# Nanobody variants against a cyanobacterial metal-binding protein

The starting design is a nanobody that rests its CDR2 and CDR3 loops against helices and strands of a metal-binding protein from Cyanophyceae.

Target sequence: MSKHILFVCKSCNSVHSDGIDYEKAEGTVLLNQLLNLYQNWSHQDELDIHPIGCLWTCSRPCSVAFSGTNKATYLFTKVPAAAAAALLQFSQLYLASKDGNIPWKQFPEVLQSAEVAKIPSV

Starting nanobody: EVQLVESGGGLVQPGGSLTLSCAASGSTSGISRMAWYRQAPGKKRELVAGIFDGGYAYYADSVKGRFTISRDNAKNSVYLQMNSLRAEDTAVYYCAVRILYGYRADHWGQGTLVTVSS

The two are predicted to dock like this:
Amino acid sequence: MSKHILFVCKSCNSVHSDGIDYEKAEGTVLLNQLLNLYQNWSHQDELDIHPIGCLWTCSRPCSVAFSGTNKATYLFTKVPAAAAAALLQFSQLYLASKDGNIPWKQFPEVLQSAEVAKIPSV
Amino acid sequence: EVQLVESGGGLVQPGGSLTLSCAASGSTSGISRMAWYRQAPGKKRELVAGIFDGGYAYYADSVKGRFTISRDNAKNSVYLQMNSLRAEDTAVYYCAVRILYGYRADHWGQGTLVTVSS
């Protein structure tokens, strides 16, 4: 059985903590929205969402990484905090892919505008 | 394989408090998330609270501010402090864990009954 994880950098912040609630860092906002949608997502038993402290891309918030058994890894940076639904759409494509190769034309539009690195599986 | 043992359920009056405990044993390396779910009669099982291995906790809206989840990684245990209990909190509460690197998605306990009644 294949294991799939969406890592979310929860500490990524574009320095717009307004002084009222610094828990509104962009990475944490994205993570909260993802977890809310994930509760009723039909594939939640096939892919885990896992917070992570740093992906070494904090100058390009928000950062997420898709990893799966025998599949290419995708690192997305400059992902908008409002992109939770798009990330779950990509998650479905990733789950359905044989080896993690997803044509760029199939990416949700917001992820076409983000920065991406594709790392081949080993 | 992981075994989960829940405890702490019982009968309590509205406005009262209970603490649920769940201890994981067996193959516990790689536990990433521990969570509590509940199921009331005639309703689907719903998330109550979850907590990741790094300590990030999250809650269903219906319990936010009243319930607190915590974990003790050394004991492989998760706790749910339930305050200001209401009749609608009556349910069987289930402990669940996920293994970050493993072949199984969730491991479930047998459940512990919480009844909130005057």
């Amino acid at each position: 059985m294949s294991k799939h994880i969406l890592f979310v950098c929860k500490s990524c912040n574009s320095v717009h903590s307004d002084g009222i609630d610094y828990e509104k860092a962009e990475g944490t906002v994205l993570l909260n929205q993802l977890l809310n949608l994930y509760q009723n997502w039909s594939h939640q038993d096939e892919l885990d969402i896992h917070p992570i402290g740093c992906l070494w891309t904090c100058s390009r918030p928000c950062s997420v990484a898709f990893s799966g058994t025998n599949k290419a890894t995708y690192l997305f940076t400059k992902v908008p905090a409002a992109a939770a639904a798009a990330l779950l759409q990509f998650s479905q494509l990733y789950l359905a892919s044989k080896d993690g190769n997803i044509p760029w034309k199939q990416f949700p539009e917001v992820l076409q505008s983000a920065e991406v690195a594709k790392i081949p599986s080993v | 394989e992981v075994q989960l043992v829940e405890s702490g359920g019982g009968l309590v009056q509205p406005g009262g408090s209970l603490t649920l405990s769940c201890a994981a044993s067996g193959s516990t390396s790689g536990i990433s998330r521990m969570a509590w779910y509940r199921q009331a009669p005639g309703k689907k099982r719903e998330l109550v609270a979850g907590i990741f291995d790094g300590g990030y906790a999250y809650y269903a809206d219906s319990v936010k501010g009243r319930f607190t989840i915590s974990r003790d990684n050394a004991k492989n245990s998760v706790y749910l402090q339930m305050n200001s209990l209401r009749a609608e909190d009556t349910a069987v509460y289930y402990c669940a864990v996920r293994i970050l690197y493993g072949y199984r998605a969730d491991h479930w306990g047998q459940g512990t009954l919480v009844t909130v009644s005057s």

Numbering is sequential along each chain and follows no antibody scheme. All structures and binding effects here are computed, not measured.

In CDR2, Phe52, Tyr56 and Tyr58 cover a patch including target Leu31, Leu35 and Pro51, while Asp53 hydrogen-bonds to target His50. In CDR3, Arg98 reaches an acidic patch, and the following residues lie by target Met1, Lys3 and Ile5. Framework Leu47 touches target Gln39.

Each trial mutates the baseline, the best nanobody so far. Mutations carry forward only if they improve on it.

## Tyr56 to Leu

Q: What happens when Tyr56 in CDR2 becomes Leu?

A: Computed binding goes down sharply. The tyrosine lies against target Lys10, Thr28 and Leu31 and hydrogen-bonds to Asn32, whereas the variant has no reliable placement. Leucine is hydrophobic but probably too short to replace the ring.

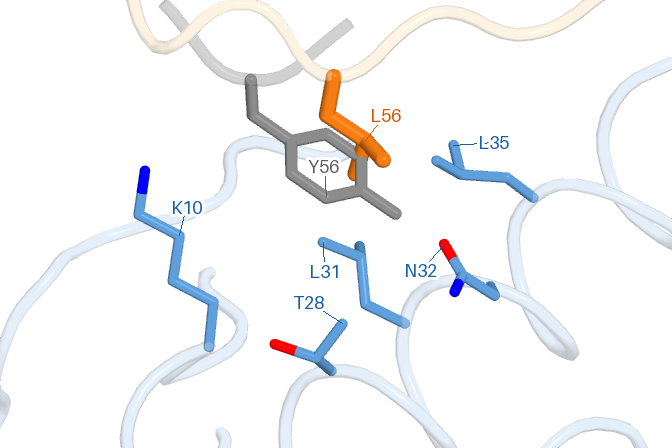
Tyr56 to Leu, with the old side chain gray, the new one orange, and target Lys10, Thr28, Leu31, Asn32 and Leu35 blue. Here and below, any dashes link polar atoms that lie close in one sampled model; the text counts only contacts that most of the models share.

## Gly54 to Asn and Tyr103 to Glu

Q: How does Gly54 to Asn in CDR2 fare alongside Tyr103 to Glu in CDR3?

A: The pair is predicted to be very damaging, and the complex becomes uncertain. Gly54 has no consistent contact, while Tyr103 leans on target Met1. Lost backbone freedom or a charge beside methionine could be responsible.

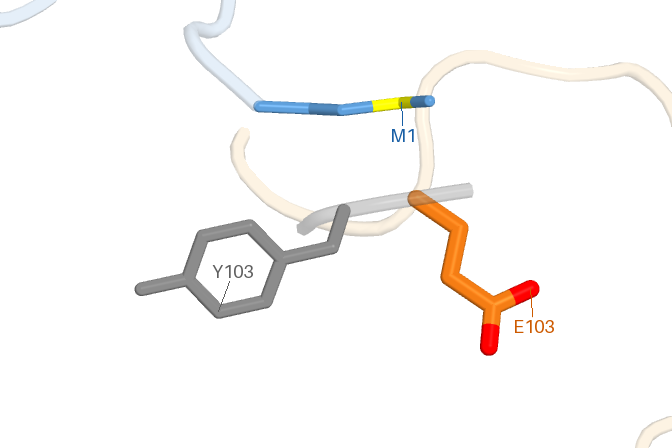
Tyr103 to Glu beside target Met1.

## Ile99 to Trp and Leu100 to Tyr

Q: What follows from changing Ile99 to Trp and Leu100 to Tyr in CDR3?

A: Computed binding falls steeply. In the baseline, the Ile99 backbone hydrogen-bonds to target Lys3, and Leu100 nestles against target Ile5 and His50. The variant cannot be placed convincingly, perhaps because one or both rings crowd this stretch.

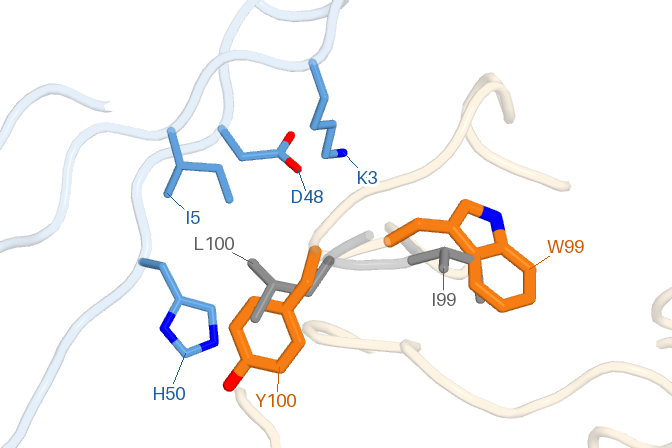
Ile99 to Trp and Leu100 to Tyr, overlaid on the baseline pose with target Lys3, Ile5, Asp48 and His50.

## Arg98 to Lys

Q: What does exchanging Arg98 in CDR3 for Lys do?

A: It is predicted to be severely damaging. Arginine forms salt bridges with target Asp45 and Asp48, and hydrogen bonds with target Tyr38 and the Gln44 backbone. Lysine keeps the charge but yields no dependable complex, suggesting that arginine's broad, branched tip matters.

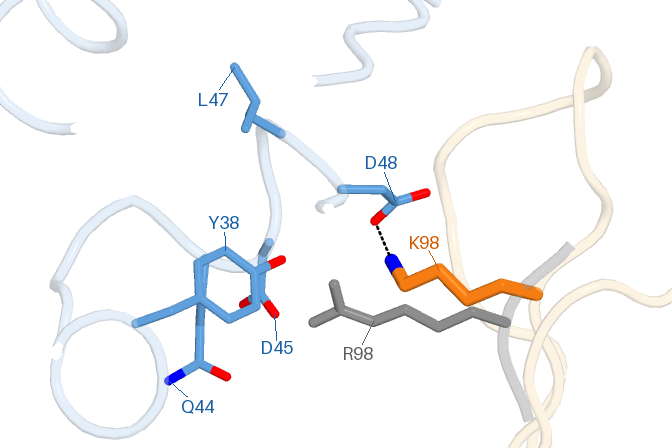
Arg98 to Lys among target Tyr38, Gln44, Asp45 and Asp48.

## Tyr101 to Ile

Q: How does the design respond to Tyr101 to Ile in CDR3?

A: Computed binding drops far below the baseline. Tyr101 rests on target Ile5, and with isoleucine the nanobody's position is unclear. A short, branched side chain may not cover the surface that a flat ring does.

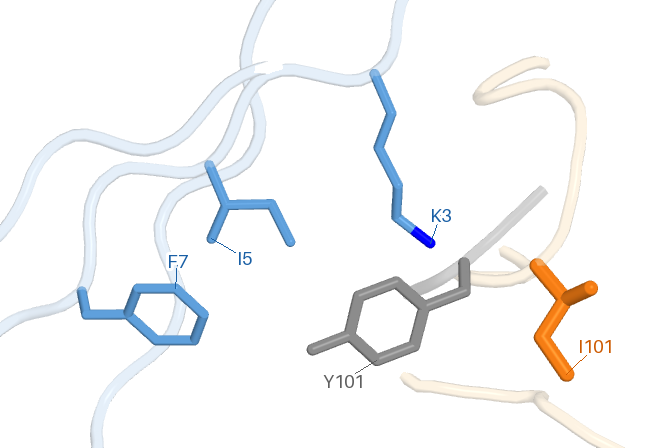
Tyr101 to Ile near target Lys3, Ile5 and Phe7.

## Tyr58 to Arg

Q: Which way does computed binding move with Tyr58 to Arg in CDR2?

A: It goes down a long way. Tyr58 covers target Leu35, and a flexible, charged arginine is probably a poor partner for that nonpolar helix residue. No trustworthy arrangement emerges for the variant.

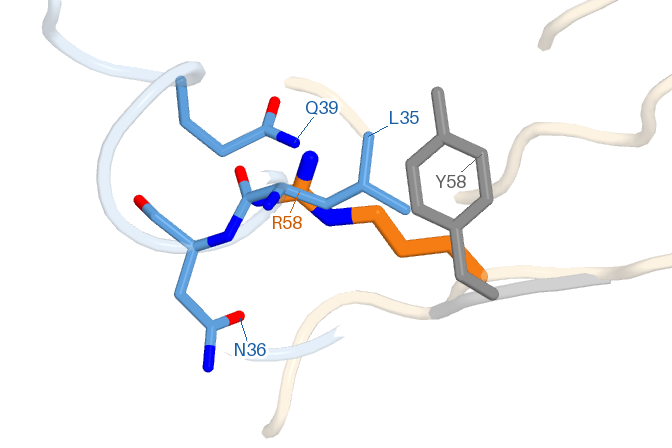
Tyr58 to Arg, overlaid on the baseline pose with target Leu35, Asn36 and Gln39.

## Leu100 to Ala

Q: What is the effect of Leu100 to Ala in CDR3?

A: Computed binding goes down, though less steeply than in the preceding trials. The docking becomes uncertain, and alanine's methyl group presumably cannot fill leucine's space against target Ile5 and His50.

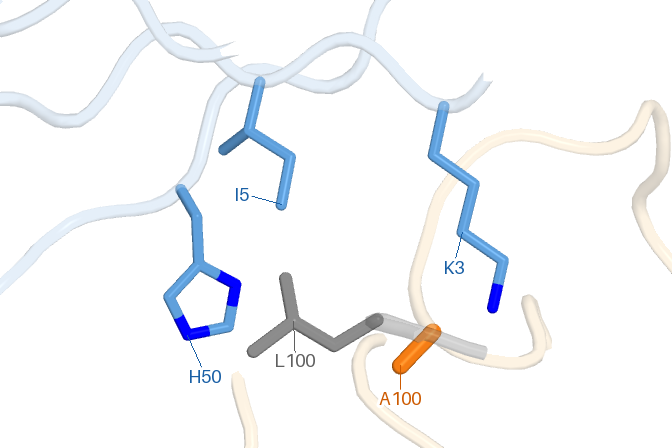
Leu100 to Ala with target Lys3, Ile5 and His50.

## Gly102 to Trp

Q: What happens when Gly102 in CDR3 becomes Trp?

A: The mutation is predicted to be highly damaging. Glycine only grazes target Lys3, and the variant has no clear fit. The large indole may find too little room or distort the loop.

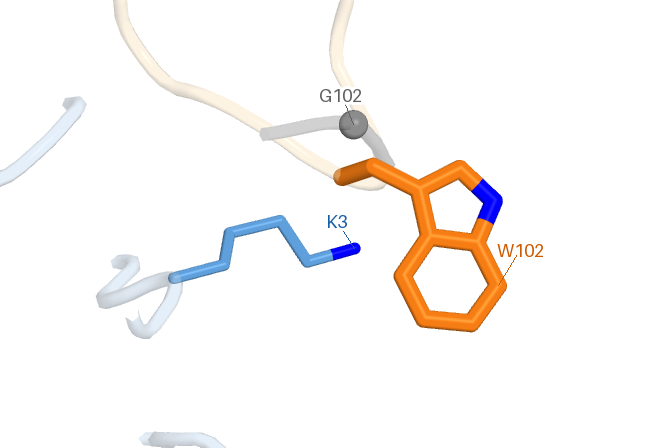
Gly102 to Trp beside target Lys3.

## Arg98 to Ser and Gly102 to Ala

Q: How do Arg98 to Ser and Gly102 to Ala fare together in CDR3?

A: Computed binding goes down heavily, leaving the complex unresolved. Serine is unlikely to replace arginine's bridges to target Asp45 and Asp48. Alanine adds a methyl near target Lys3, but its effect cannot be separated.

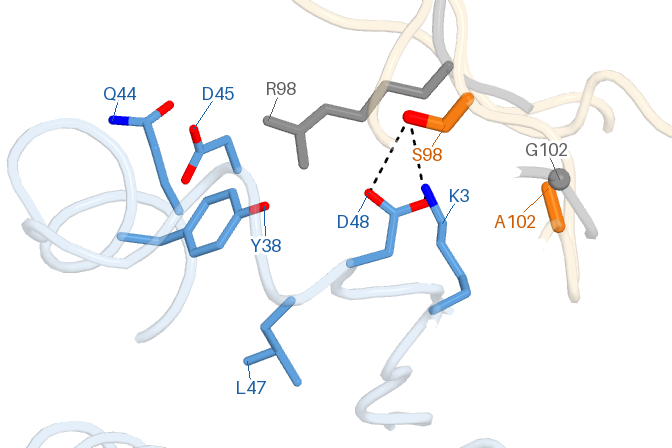
Arg98 to Ser and Gly102 to Ala with target Lys3, Tyr38, Asp45 and Asp48.

## Tyr56 to Asp

Q: What does Tyr56 to Asp do in CDR2?

A: A large loss of binding is predicted. The new contacts are uncertain, but aspartate would put a short, charged group where the ring meets target Thr28 and Leu31. Burying that charge is probably costly.

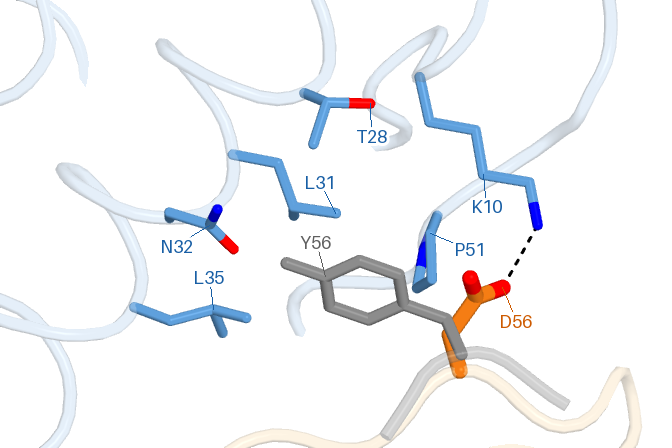
Tyr56 to Asp near target Lys10, Thr28, Leu31 and Asn32.

## Arg98 to Tyr

Q: How does Arg98 to Tyr compare with the baseline?

A: Computed binding is much lower, with no credible docking. Tyrosine is large and can hydrogen-bond, but it lacks the positive charge that seems to suit target Asp45 and Asp48.

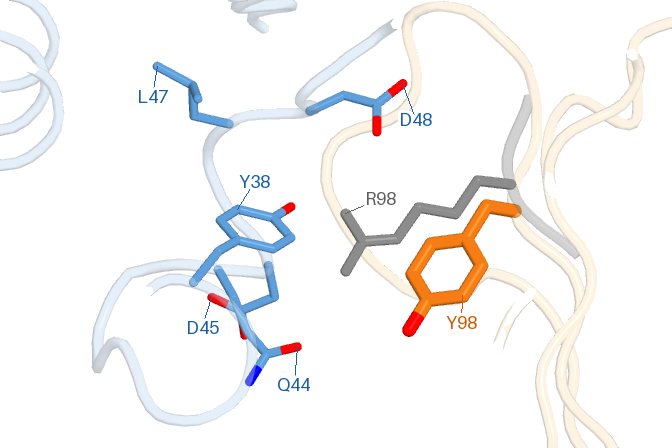
Arg98 to Tyr among target Tyr38, Gln44, Asp45 and Asp48.

## Gly102 to Ser

Q: What is the effect of Gly102 to Ser in CDR3?

A: Computed binding goes up. Where glycine merely brushes target Lys3, serine makes a backbone hydrogen bond to it. Being less flexible yet still small, serine may steady the loop in a suitable shape. Ser102 joins the baseline.

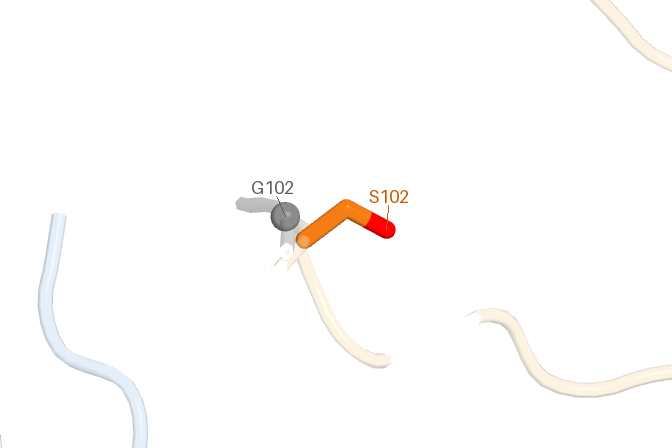
Gly102 to Ser, with no target residue near enough to be drawn.

## Leu100 to Glu and Arg104 to Leu

Q: What follows from Leu100 to Glu with Arg104 to Leu in CDR3?

A: Together they are predicted to be very damaging, and the binding arrangement is unclear. Leu100 contacts target Ile5 and His50, while Arg104 hardly reaches target Lys3. Glutamate probably suits leucine's site poorly, although either mutation could contribute.

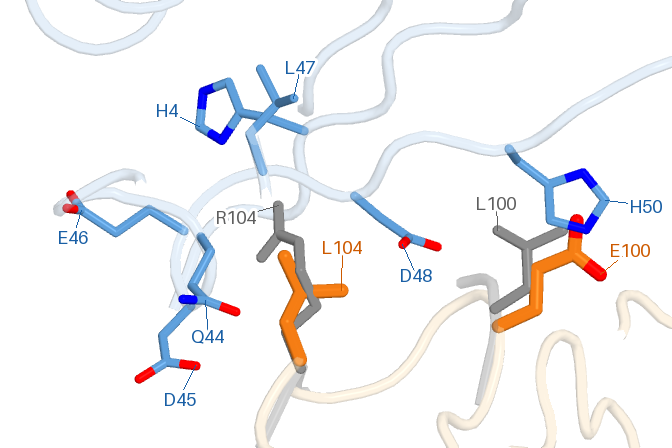
Leu100 to Glu and Arg104 to Leu with target Asp45, Glu46, Asp48 and His50.

## Arg98 to Asn

Q: With Ser102 in place, what does Arg98 to Asn do?

A: Computed binding falls sharply. The baseline arginine still links target Tyr38, Gln44, Asp45 and Asp48, whereas the variant has no settled position. Asparagine is polar but neutral, and probably too short to span them.

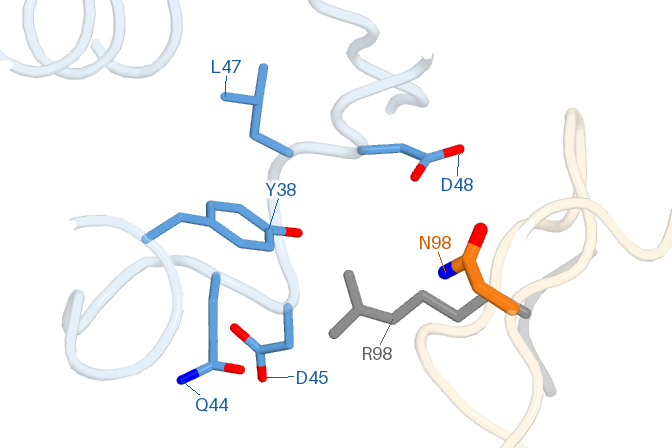
Arg98 to Asn among target Tyr38, Gln44, Asp45 and Asp48.

## Arg98 to Thr and Arg104 to Gly

Q: How does the design respond to Arg98 to Thr plus Arg104 to Gly?

A: The combination is predicted to be severely damaging and gives no reliable complex. CDR3 loses two positive charges, one bridging target Asp45 and Asp48 and one skimming target Lys3. The single mutations at 98 suggest that the first loss could suffice.

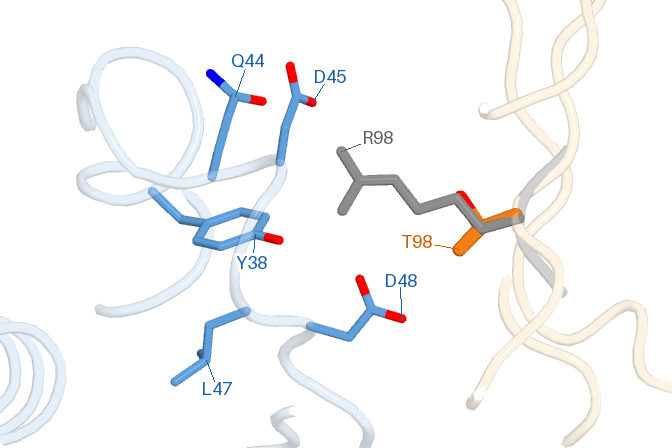
Arg98 to Thr, overlaid on the baseline pose with target Tyr38, Gln44, Asp45 and Asp48.

## Tyr56 to Phe

Q: What happens when Tyr56 in CDR2 becomes Phe?

A: The mutation is predicted to be advantageous. The hydrogen bond to target Asn32 disappears, but the ring stays against target Thr28, Leu31 and Leu35 and also meets Lys10. Given the leucine and aspartate results, this patch appears to value the ring more than the hydroxyl. Phe56 joins Ser102 in the baseline.

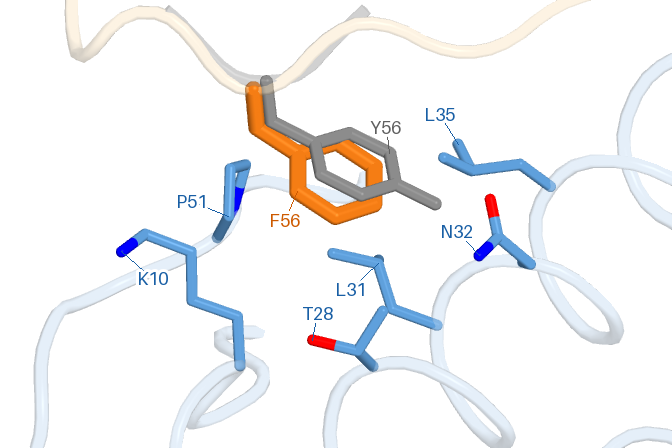
Tyr56 to Phe near target Lys10, Thr28, Leu31, Asn32 and Leu35.

## Arg104 to Pro

Q: Which way does computed binding move with Arg104 to Pro in CDR3?

A: It goes down. Neither residue touches the target consistently. Elsewhere, binder Tyr101 gains contact with target Lys3, and binder Tyr103 loses target Ser2. The loop may shift, but these contacts do not clearly explain the decline.

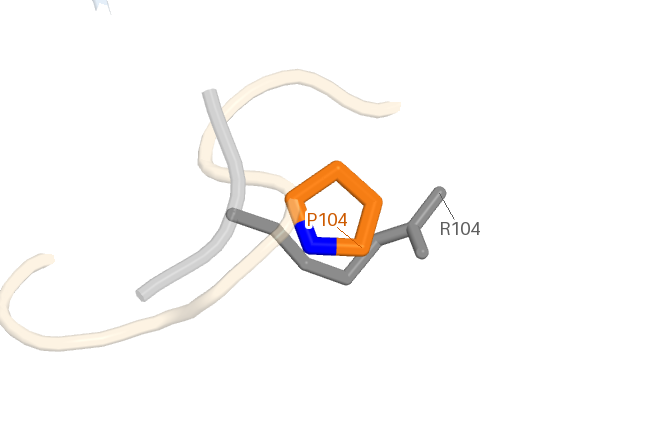
Arg104 to Pro, with no target residue near enough to be drawn.

## Arg104 to Pro and Ala105 to Gly

Q: How does Arg104 to Pro fare alongside Ala105 to Gly?

A: Computed binding goes up, and both mutations are kept. Unlike the arginine, Pro104 rests against target Glu46, while Gly105 retains little of alanine's contact with target Asp45. Binder Ile99 regains its backbone hydrogen bond to target Lys3. Binder Tyr103 loses target Ser2, and Arg98 loses packing against target Asp48 but keeps the salt bridge.

Since proline alone is predicted to be damaging, a flexible neighbor may help the loop accommodate its rigid ring. Glycine alone is untested.

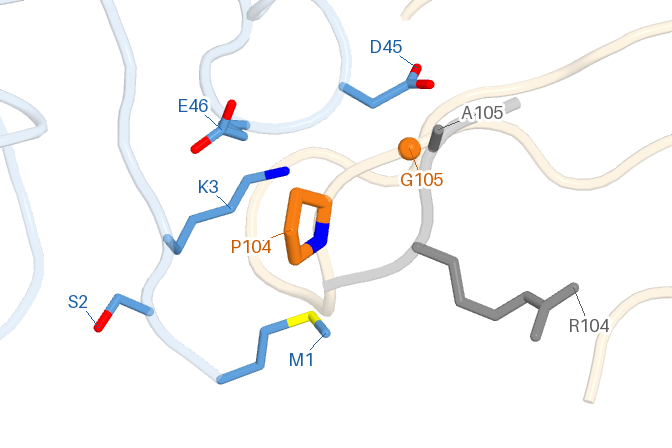
Arg104 to Pro and Ala105 to Gly with target Met1, Ser2, Lys3, Asp45 and Glu46.

## The final design

The best design combines Tyr56 to Phe, Gly102 to Ser, Arg104 to Pro and Ala105 to Gly. Its computed binding is far above that of the start, and its interface is predicted with moderate confidence.

Final nanobody: EVQLVESGGGLVQPGGSLTLSCAASGSTSGISRMAWYRQAPGKKRELVAGIFDGGFAYYADSVKGRFTISRDNAKNSVYLQMNSLRAEDTAVYYCAVRILYSYPGDHWGQGTLVTVSS

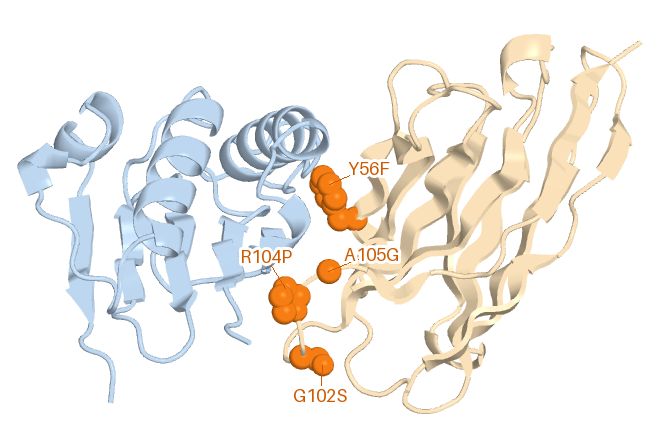
The final complex, with the target pale blue, the binder pale orange and side chains that differ from the start as orange spheres.

## What this target wants from a binder

The predictions favor arginine at binder position 98, facing target Asp45 and Asp48. Every replacement tried, even lysine, comes with much lower computed binding.

In CDR2 they favor aromatic rings over target Leu31 and Leu35, with phenylalanine at 56 and tyrosine at 58 beside the unvaried Phe52. In CDR3 they favor Leu100 and Tyr101 against target Ile5, backbone hydrogen bonds from Ile99 and a small Ser102 to target Lys3, and Pro104 accompanied by Gly105.

They disfavor charges at the hydrophobic contacts, aliphatic replacements for the rings at 56 and 101, a truncated side chain at 100, and a bulky one at 102.